# Design review: a nanobody against an Asbolus verrucosus PBP/GOBP domain protein

The target was a protein from the beetle Asbolus verrucosus containing a PBP/GOBP (pheromone-binding and general odorant-binding protein) domain, and the sequence used may cover only that domain. The binder was a 124-residue nanobody, numbered sequentially along its chain rather than by an antibody scheme. Binding was never measured, and all structures and outcomes here came from computational prediction.

Target sequence: MKYLGFTLLVIAFAAEILTANGSQPTKEETCATEAGVEQEKVKGFEKGEFYEDSKLKDYVFCLSKKIGFQNDAGDFRNDFLHLISSIGGQKGKAFLSKCAVKKDTPRETAYQFFKCFYNNKLQEQETSSSG

Starting nanobody: QVQLVESGGGLVQAGGSLKVSCAASGRTSSIILMAWFRQAPGKEREFVSGINRFGDTDYADSVKGRFTISRDNTKNTVSLQMDSLKPEDTAVYYCAAAVADEYGNFRPLRGLYWGQGTQVTVSS

Modelled complex:
Amino acid sequence: MKYLGFTLLVIAFAAEILTANGSQPTKEETCATEAGVEQEKVKGFEKGEFYEDSKLKDYVFCLSKKIGFQNDAGDFRNDFLHLISSIGGQKGKAFLSKCAVKKDTPRETAYQFFKCFYNNKLQEQETSSSG
Amino acid sequence: QVQLVESGGGLVQAGGSLKVSCAASGRTSSIILMAWFRQAPGKEREFVSGINRFGDTDYADSVKGRFTISRDNTKNTVSLQMDSLKPEDTAVYYCAAAVADEYGNFRPLRGLYWGQGTQVTVSS
Repeated sequence: MKYLGFTLLVIAFAAEILTANGSQPTKEETCATEAGVEQEKVKGFEKGEFYEDSKLKDYVFCLSKKIGFQNDAGDFRNDFLHLISSIGGQKGKAFLSKCAVKKDTPRETAYQFFKCFYNNKLQEQETSSSG
Repeated sequence: QVQLVESGGGLVQAGGSLKVSCAASGRTSSIILMAWFRQAPGKEREFVSGINRFGDTDYADSVKGRFTISRDNTKNTVSLQMDSLKPEDTAVYYCAAAVADEYGNFRPLRGLYWGQGTQVTVSS
């Protein structure tokens, strides 16, 4: 039972989040565990600190799939693109043209999209108001 | 934080109608879009319809003319009226909300919330 305590500690972190959202780990916890990414890198990414770290990119790609941005092959999903256009109207379409650009790998595509998303700020847009 | 609860799913004959509803609670003043998605067994989730805070609507091609999305701003409720239902409309229907942060920006990794889903089954 030497490693049971470490397993329970990881589960304990998940349990705190599960208590807030039910009995299952969040997508963030699942993807962080799967990618093996350091939490410092994840927190930095949330604040606009974009480290060139392969584990961070794997984390972002994992989340990308769970929120429906990409499929396993890294293709952009039309349902997610509709959601962005619905939020931003004309600015949303321009935003997608700038940020939804396929890169060499699915994880690079995900990483660069959310970096671009963070840097370009998408806000709600009234589609019927021109002025 | 936002919570979403769907209701109104059930069994209906092909050609029939059904209305599903989604009630939002929590920080609802920050919701900028509410949308319906659906997922049939063994298939990828797909966008069905959405409505933004200004009342602009959007529909997937497969449901245009048959489904109508509407919003009650005072109750933070979005409904999907589904007419002329077909067996291929059989799916779990999920409500989603896009929530802006304190600066009015949408951040999809953090600002997208989902309900638990409601089953819609259309029999032939």

The site combined a largely nonpolar helical surface, including target L63, F80, L83, I87, F114 and F117, with a polar loop running from K121 to T127. In the starting model, the nanobody's CDR3 covered the nonpolar surface, CDR1 lay against target L83, S86 and I87, and CDR2 met the loop. Framework residues sat beside target R77, D79 and H82.

Each mutant was compared with its parent, the best design up to that point. All mutations were in the nanobody.

## 1. P108→F

For the P108→F mutant, predicted binding to the target deteriorated sharply. In the parent, this CDR3 proline nestled against three target phenylalanines, F80, F114 and F117. The mutant could not be placed on the target with confidence, so its contacts could not be read. Phenylalanine might seem a natural partner for an aromatic cluster, but it is much larger than proline and does not constrain the backbone in the same way. Crowding or a change in loop shape may have been responsible, and the starting design remained the parent.

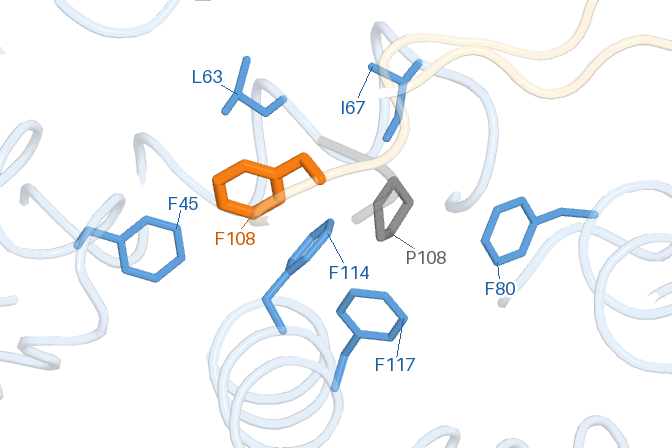
P108→F is shown with target F45, L63, I67, F80, F114 and F117; in the close-ups, the old side chain is gray, the new one orange and the target's residues blue. The close-ups each come from a single predicted structure, whose polar contacts are dashed; the discussion ignores those that don't recur across predictions.

## 2. L33→Y and F54→R

With L33→Y and F54→R together, the modelled interface bound better. In CDR1, tyrosine kept the leucine's contacts with target L83, S86 and I87, while offering a broader surface and a hydroxyl. In CDR2, F54 had rested against target E124, Q125 and E126, whereas arginine only grazed S128 and S130. Elsewhere, nanobody R110 gained a salt bridge to target E46.

Arginine plausibly suited the polar, acidic loop better than phenylalanine did, although it formed no salt bridge in this model. This mutant alone could not assign the gain to either mutation. Both were carried forward.

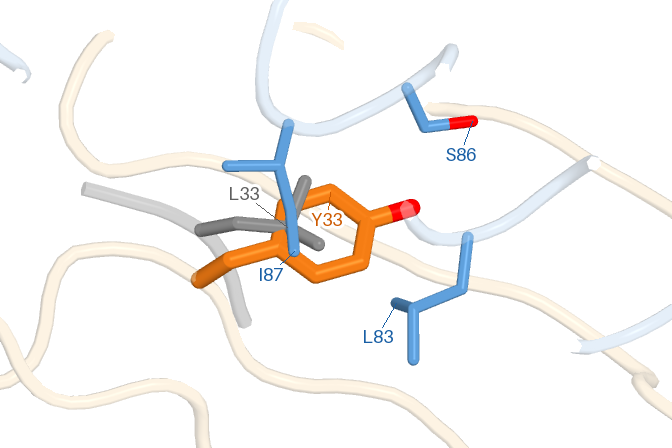
L33→Y is shown with target L83, S86 and I87.

## 3. A98→L

In terms of binding the target, A98→L presumably made the nanobody inferior to the parent. The alanine, near the start of CDR3, had only brushed target I87, while leucine made fuller contact with both L83 and I87. Added nonpolar contact would normally be welcome, so the contacts did not explain the loss. The larger side chain may have been awkward to fit beside its nanobody neighbours. Alanine was retained.

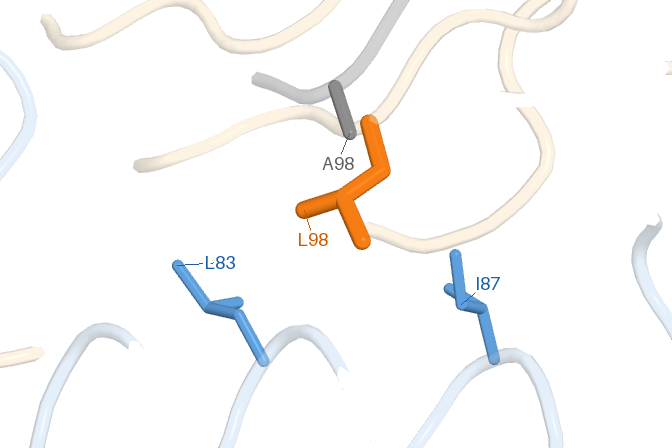
A98→L is shown with target L83 and I87.

## 4. L112→D

The sequence containing L112→D was predicted to bind the target more loosely. In the parent, this CDR3 leucine lay against target I67 and F80, and its backbone hydrogen-bonded to K27. Aspartate kept no consistent contact with the target. A short, charged side chain is costly to remove from water and offers little to a nonpolar surface, which probably accounted for the decline. The mutation was dropped.

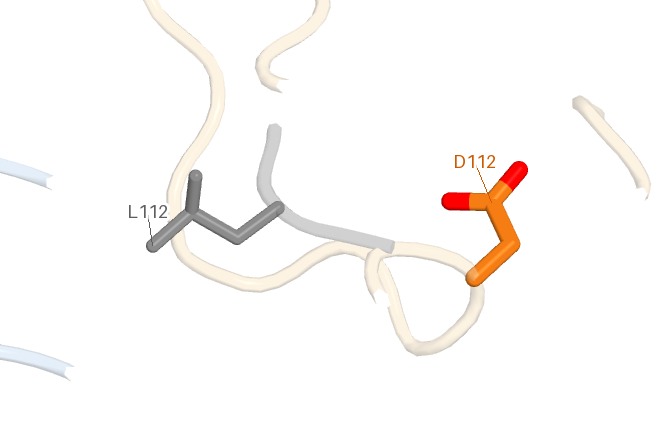
L112→D is shown with the old binder superimposed on the new pose, and with no target residue near enough to be drawn.

## 5. A35→G

The predicted effect of A35→G was to improve binding relative to the parent. The alanine, at the end of CDR1, had made marginal contact with target L83, and glycine had no lasting contact of its own. The gains appeared nearby: nanobody Y33 formed a hydrogen bond to target S86, and framework F47 came to rest against the same serine. Removing a methyl group may have let these neighbours settle more closely around the helix. This mutant became the parent.

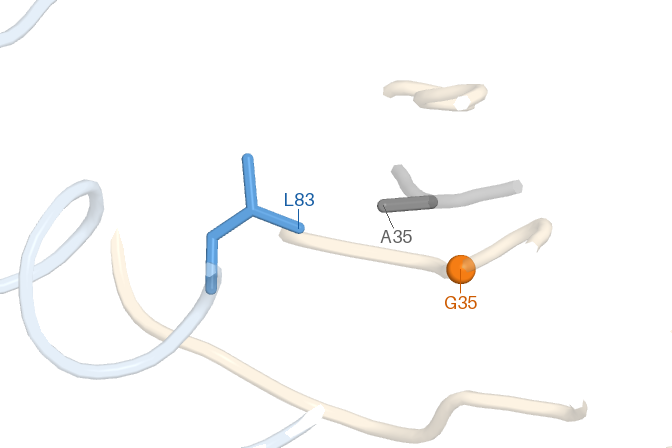
A35→G is shown with target L83.

## 6. F106→Q

For the F106→Q mutant, computed binding fell steeply. The CDR3 phenylalanine had contacted target I84, I87 and F117, with a backbone-to-backbone hydrogen bond to L122. Glutamine retained only the I87 contact. The pose shifted, and nanobody D58 lost its hydrogen bond to target S86. The ring probably served as a nonpolar anchor that a flexible, polar amide could not replace, so F106 stayed.

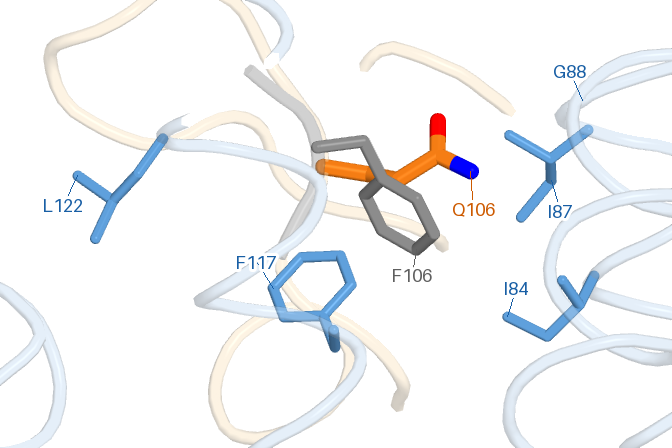
F106→Q is shown with target I84, I87, G88, F117 and L122.

## 7. D58→G

With D58→G, the modelled interface bound about as well as the parent's. The CDR2 aspartate's hydrogen bond to target S86 gave way to a backbone-to-backbone bond between glycine and target S129. Nanobody Y33 and D56 also reached S129, and F37 replaced F47 against target H82. These new contacts may have offset the losses, or the aspartate's bond may have mattered little. The parent was kept.

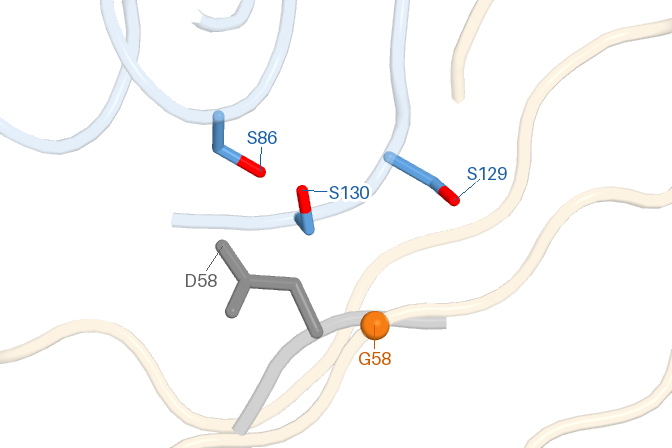
D58→G is shown with target S86, S129 and S130.

## 8. R54→F

Restoring the starting residue with R54→F presumably left the nanobody a poorer binder than the parent. Arginine had lightly touched target E124, T127 and S128, while phenylalanine found no stable partner. Such faint contacts explained little, but a hydrophobic ring may have been a poor match for this polar loop. The reversal suggested that F54→R had contributed to the gain in mutant 2, though the background now included G35. Arginine was kept.

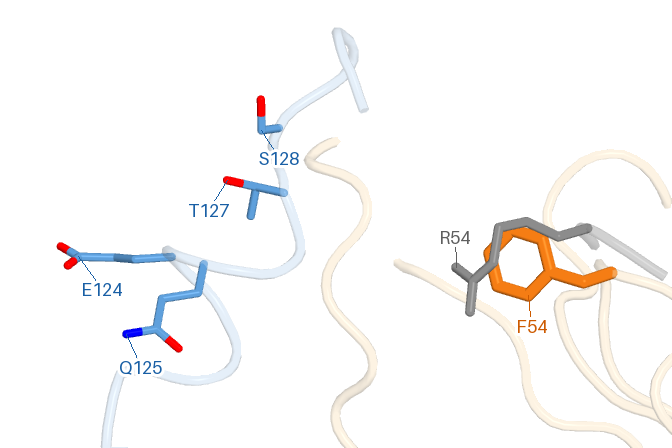
R54→F is shown with target E124, Q125, T127 and S128.

## 9. A100→K and R110→D

The sequence containing A100→K and R110→D was expected to hold the target more loosely. Both positions lay in CDR3. Neither alanine nor lysine at 100 engaged the target consistently. R110 had formed salt bridges with target E28 and E46, and aspartate lost both contacts. Reversing the charge beside two glutamates was the likelier cause, but the mutations were not tested separately. Neither was carried forward.

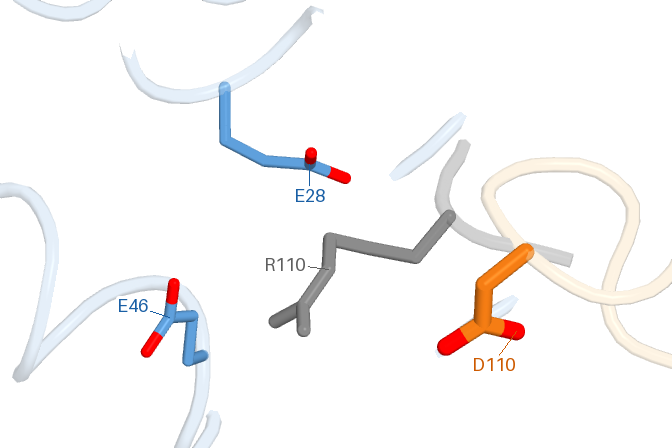
R110→D is shown with target E28 and E46.

## 10. L112→N

What L112→N did to predicted binding was to reduce it severely. Leucine in this parent contacted target I67, F80 and L83, whereas asparagine merely skimmed K27. The losses spread across the interface: nanobody F47 and D58 both let go of target S86, and R110 lost its salt bridge to target E28.

Asparagine is neutral, so charge alone could not explain the results at this position. Taken with L112→D, it pointed to a need for nonpolar bulk, and leucine stayed.

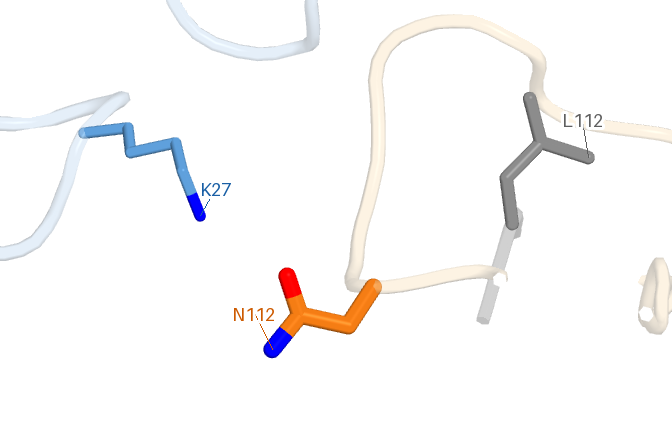
L112→N is shown with target K27, with the old binder superimposed on the new pose.

## 11. D56→Y

For the D56→Y mutant, binding to the target probably improved. The CDR2 aspartate had no persistent target contact in the parent, but tyrosine lay against Q125. Its neighbours also engaged the loop: nanobody N52 hydrogen-bonded to the backbone of target Q125, and R54 gained a salt bridge to E124 and contact with E126. In exchange, nanobody R45, A98 and F106 lost packing against target D79, I87 and I84, respectively.

Replacing a negative charge near two glutamates with a larger, neutral side chain may have helped CDR2 and the loop come together. This mutant became the parent.

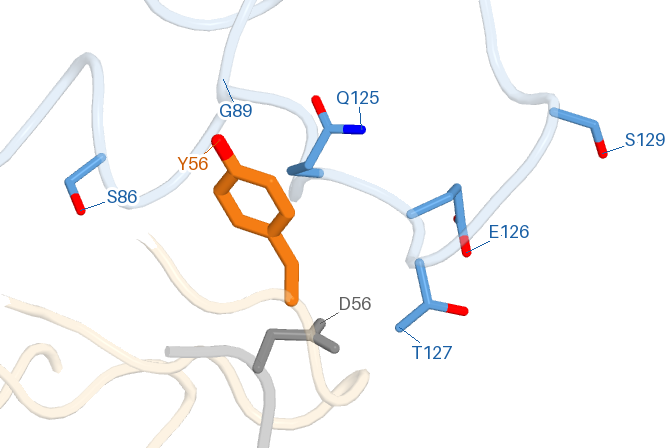
D56→Y is shown with target S86, G89, Q125, E126, T127 and S129.

## 12. G55→R

With G55→R, the interface was predicted to bind much as before. The CDR2 glycine had just reached target T127, and arginine made no sustained contact. Neighbouring R54 lost its salt bridge to target E126 without an evident penalty. Extra positive charge near the acidic loop therefore seemed to offer no benefit in itself, and the mutation was not kept.

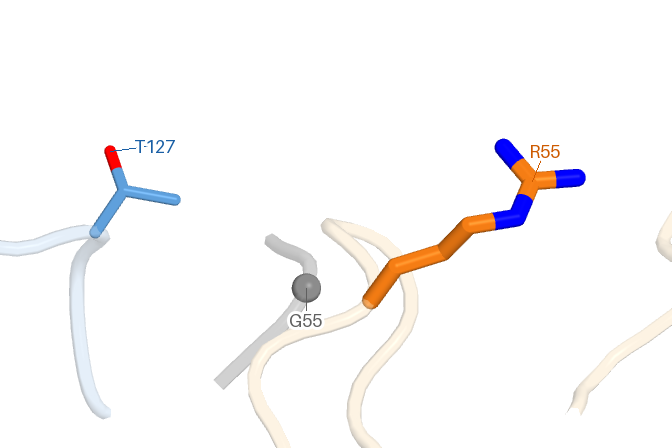
G55→R is shown with target T127.

## 13. I32→R and G50→N

Together, I32→R and G50→N presumably made the nanobody inferior to the parent as a binder. In CDR1, arginine preserved the isoleucine's contact with target E124 and added a salt bridge. In CDR2, asparagine turned a glancing contact with target S86 into a hydrogen bond to its backbone. Nanobody R45, N52 and A98 also gained contacts, with target D79, E124 and I87, respectively.

However, nanobody F37 lost target D79, D58 lost its bond to S86, and P108 lost F80. The new polar bonds may have come at the expense of the existing fit, though neither mutation could be singled out. Both were dropped.

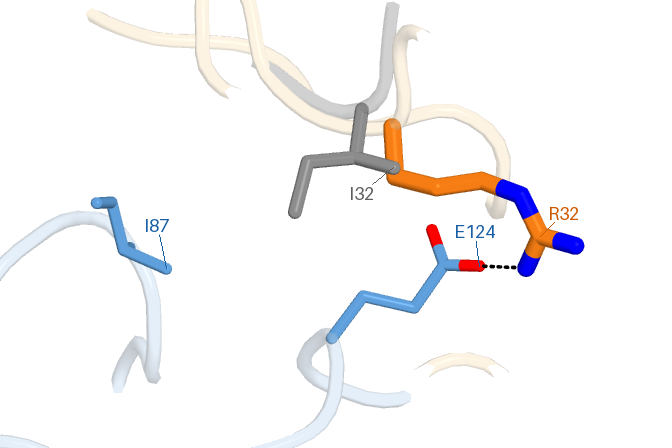
I32→R is shown with target I87 and E124.

## 14. Y33→V

The sequence containing Y33→V bound the target far more loosely in the prediction. Valine still contacted target L83, S86 and I87, but could not make the tyrosine's hydrogen bond to S86. Nanobody F47 and D58 also lost S86, and N105 lost target K121. New contacts from nanobody I32 to target I87, and from Y56 to S86 and G89, did not compensate.

Tyrosine probably supported this part of the interface through both its size and its hydroxyl, although valine removed both at once. Y33 was retained.

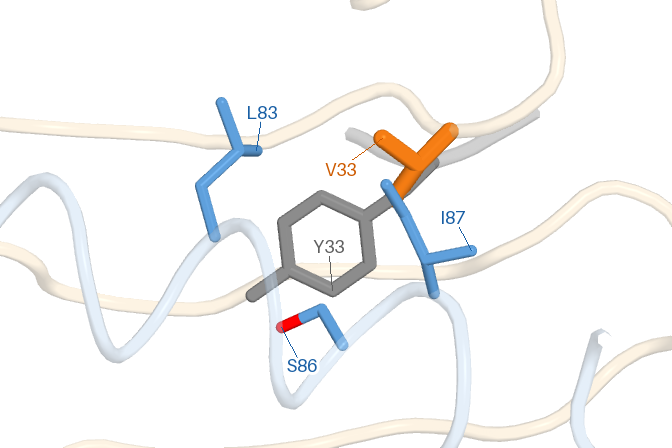
Y33→V is shown with target L83, S86 and I87.

## 15. R54→K and P108→W

The computed effect of R54→K with P108→W was a large reduction in binding. Lysine kept the arginine's contacts with target E124 and E126, but only the E126 salt bridge. Tryptophan kept the proline's contacts with target F114 and F117, while exchanging F80 for I67. Nanobody N105 also lost target K121.

The lysine was a conservative change, and phenylalanine at 108 had already fared badly alone. Tryptophan was therefore the stronger suspect, though this pair did not isolate it. The parent was unchanged.

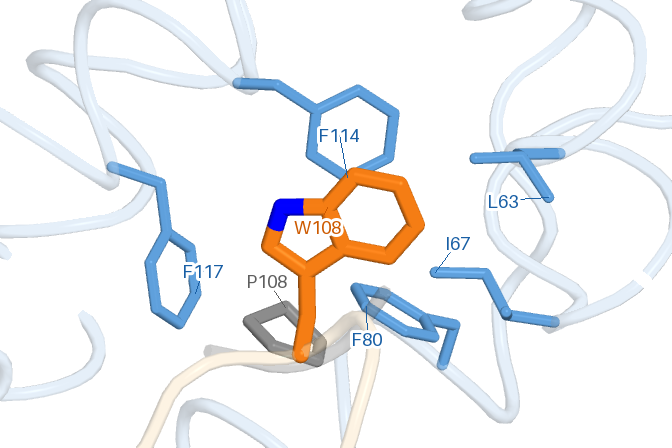
P108→W is shown with target L63, I67, F80, F114 and F117.

## 16. R54→H and Y56→L

For the mutant combining R54→H and Y56→L, binding probably persisted about unchanged. Histidine gave up the arginine's salt bridges to target E124 and E126 and rested against T127 instead. Leucine preserved the tyrosine's contact with target Q125, and nanobody R110 regained its salt bridge to target E28.

Neither the salt bridges at 54 nor an aromatic ring at 56 appeared essential, although one mutation could have masked the other's effect. The parent was kept.

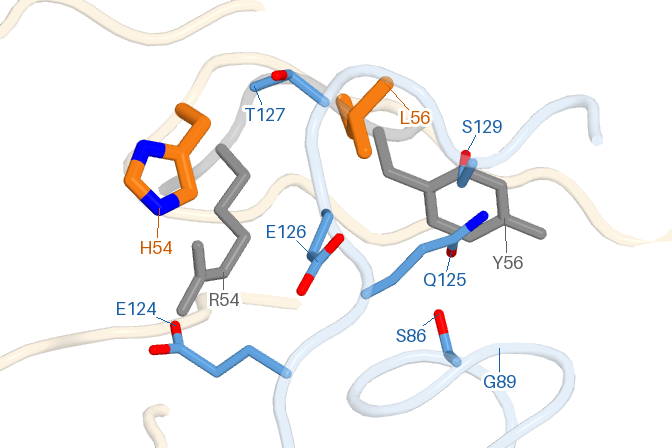
R54→H and Y56→L are shown with target S86, G89, E124, Q125, E126, T127 and S129.

## The final design

The best design was mutant 11, which carried L33→Y, A35→G, F54→R and D56→Y. It was predicted to bind far better than the starting nanobody, and its interface was modelled with confidence.

Final nanobody: QVQLVESGGGLVQAGGSLKVSCAASGRTSSIIYMGWFRQAPGKEREFVSGINRRGYTDYADSVKGRFTISRDNTKNTVSLQMDSLKPEDTAVYYCAAAVADEYGNFRPLRGLYWGQGTQVTVSS

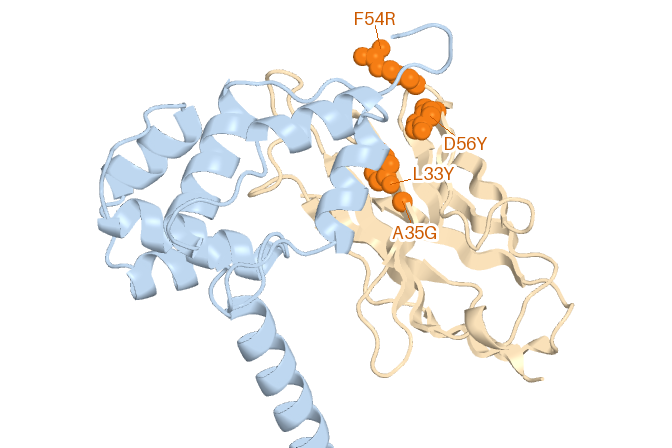
The whole final complex is shown with the target in pale blue, the nanobody in pale orange and the side chains that differ from the start as orange spheres.

## What this target wanted from a binder

Above all, the predictions favored a closely fitted, nonpolar CDR3. Nanobody F106 lay against target I87 and F117, P108 against F80, F114 and F117, and L112 against F80 and L83. L109 contacted target F45, L63, I67 and F114, but was never varied. Polar replacements at 106 or 112 and large aromatics at 108 were the changes to avoid.

Around target L83, S86 and I87, the models preferred tyrosine at nanobody position 33 and small residues nearby, with glycine at 35 and alanine at 98. D58 was replaceable by glycine.

The target's polar loop appeared more tolerant. The predictions favored arginine over phenylalanine at nanobody position 54, and tyrosine over aspartate at 56, with a histidine and leucine pair doing about as well. They also supported keeping R110 facing target E46 and E28, although that evidence came from a double mutant. Added contacts or salt bridges did not reliably improve predicted binding, and the favored designs left the nonpolar CDR3 residues in place.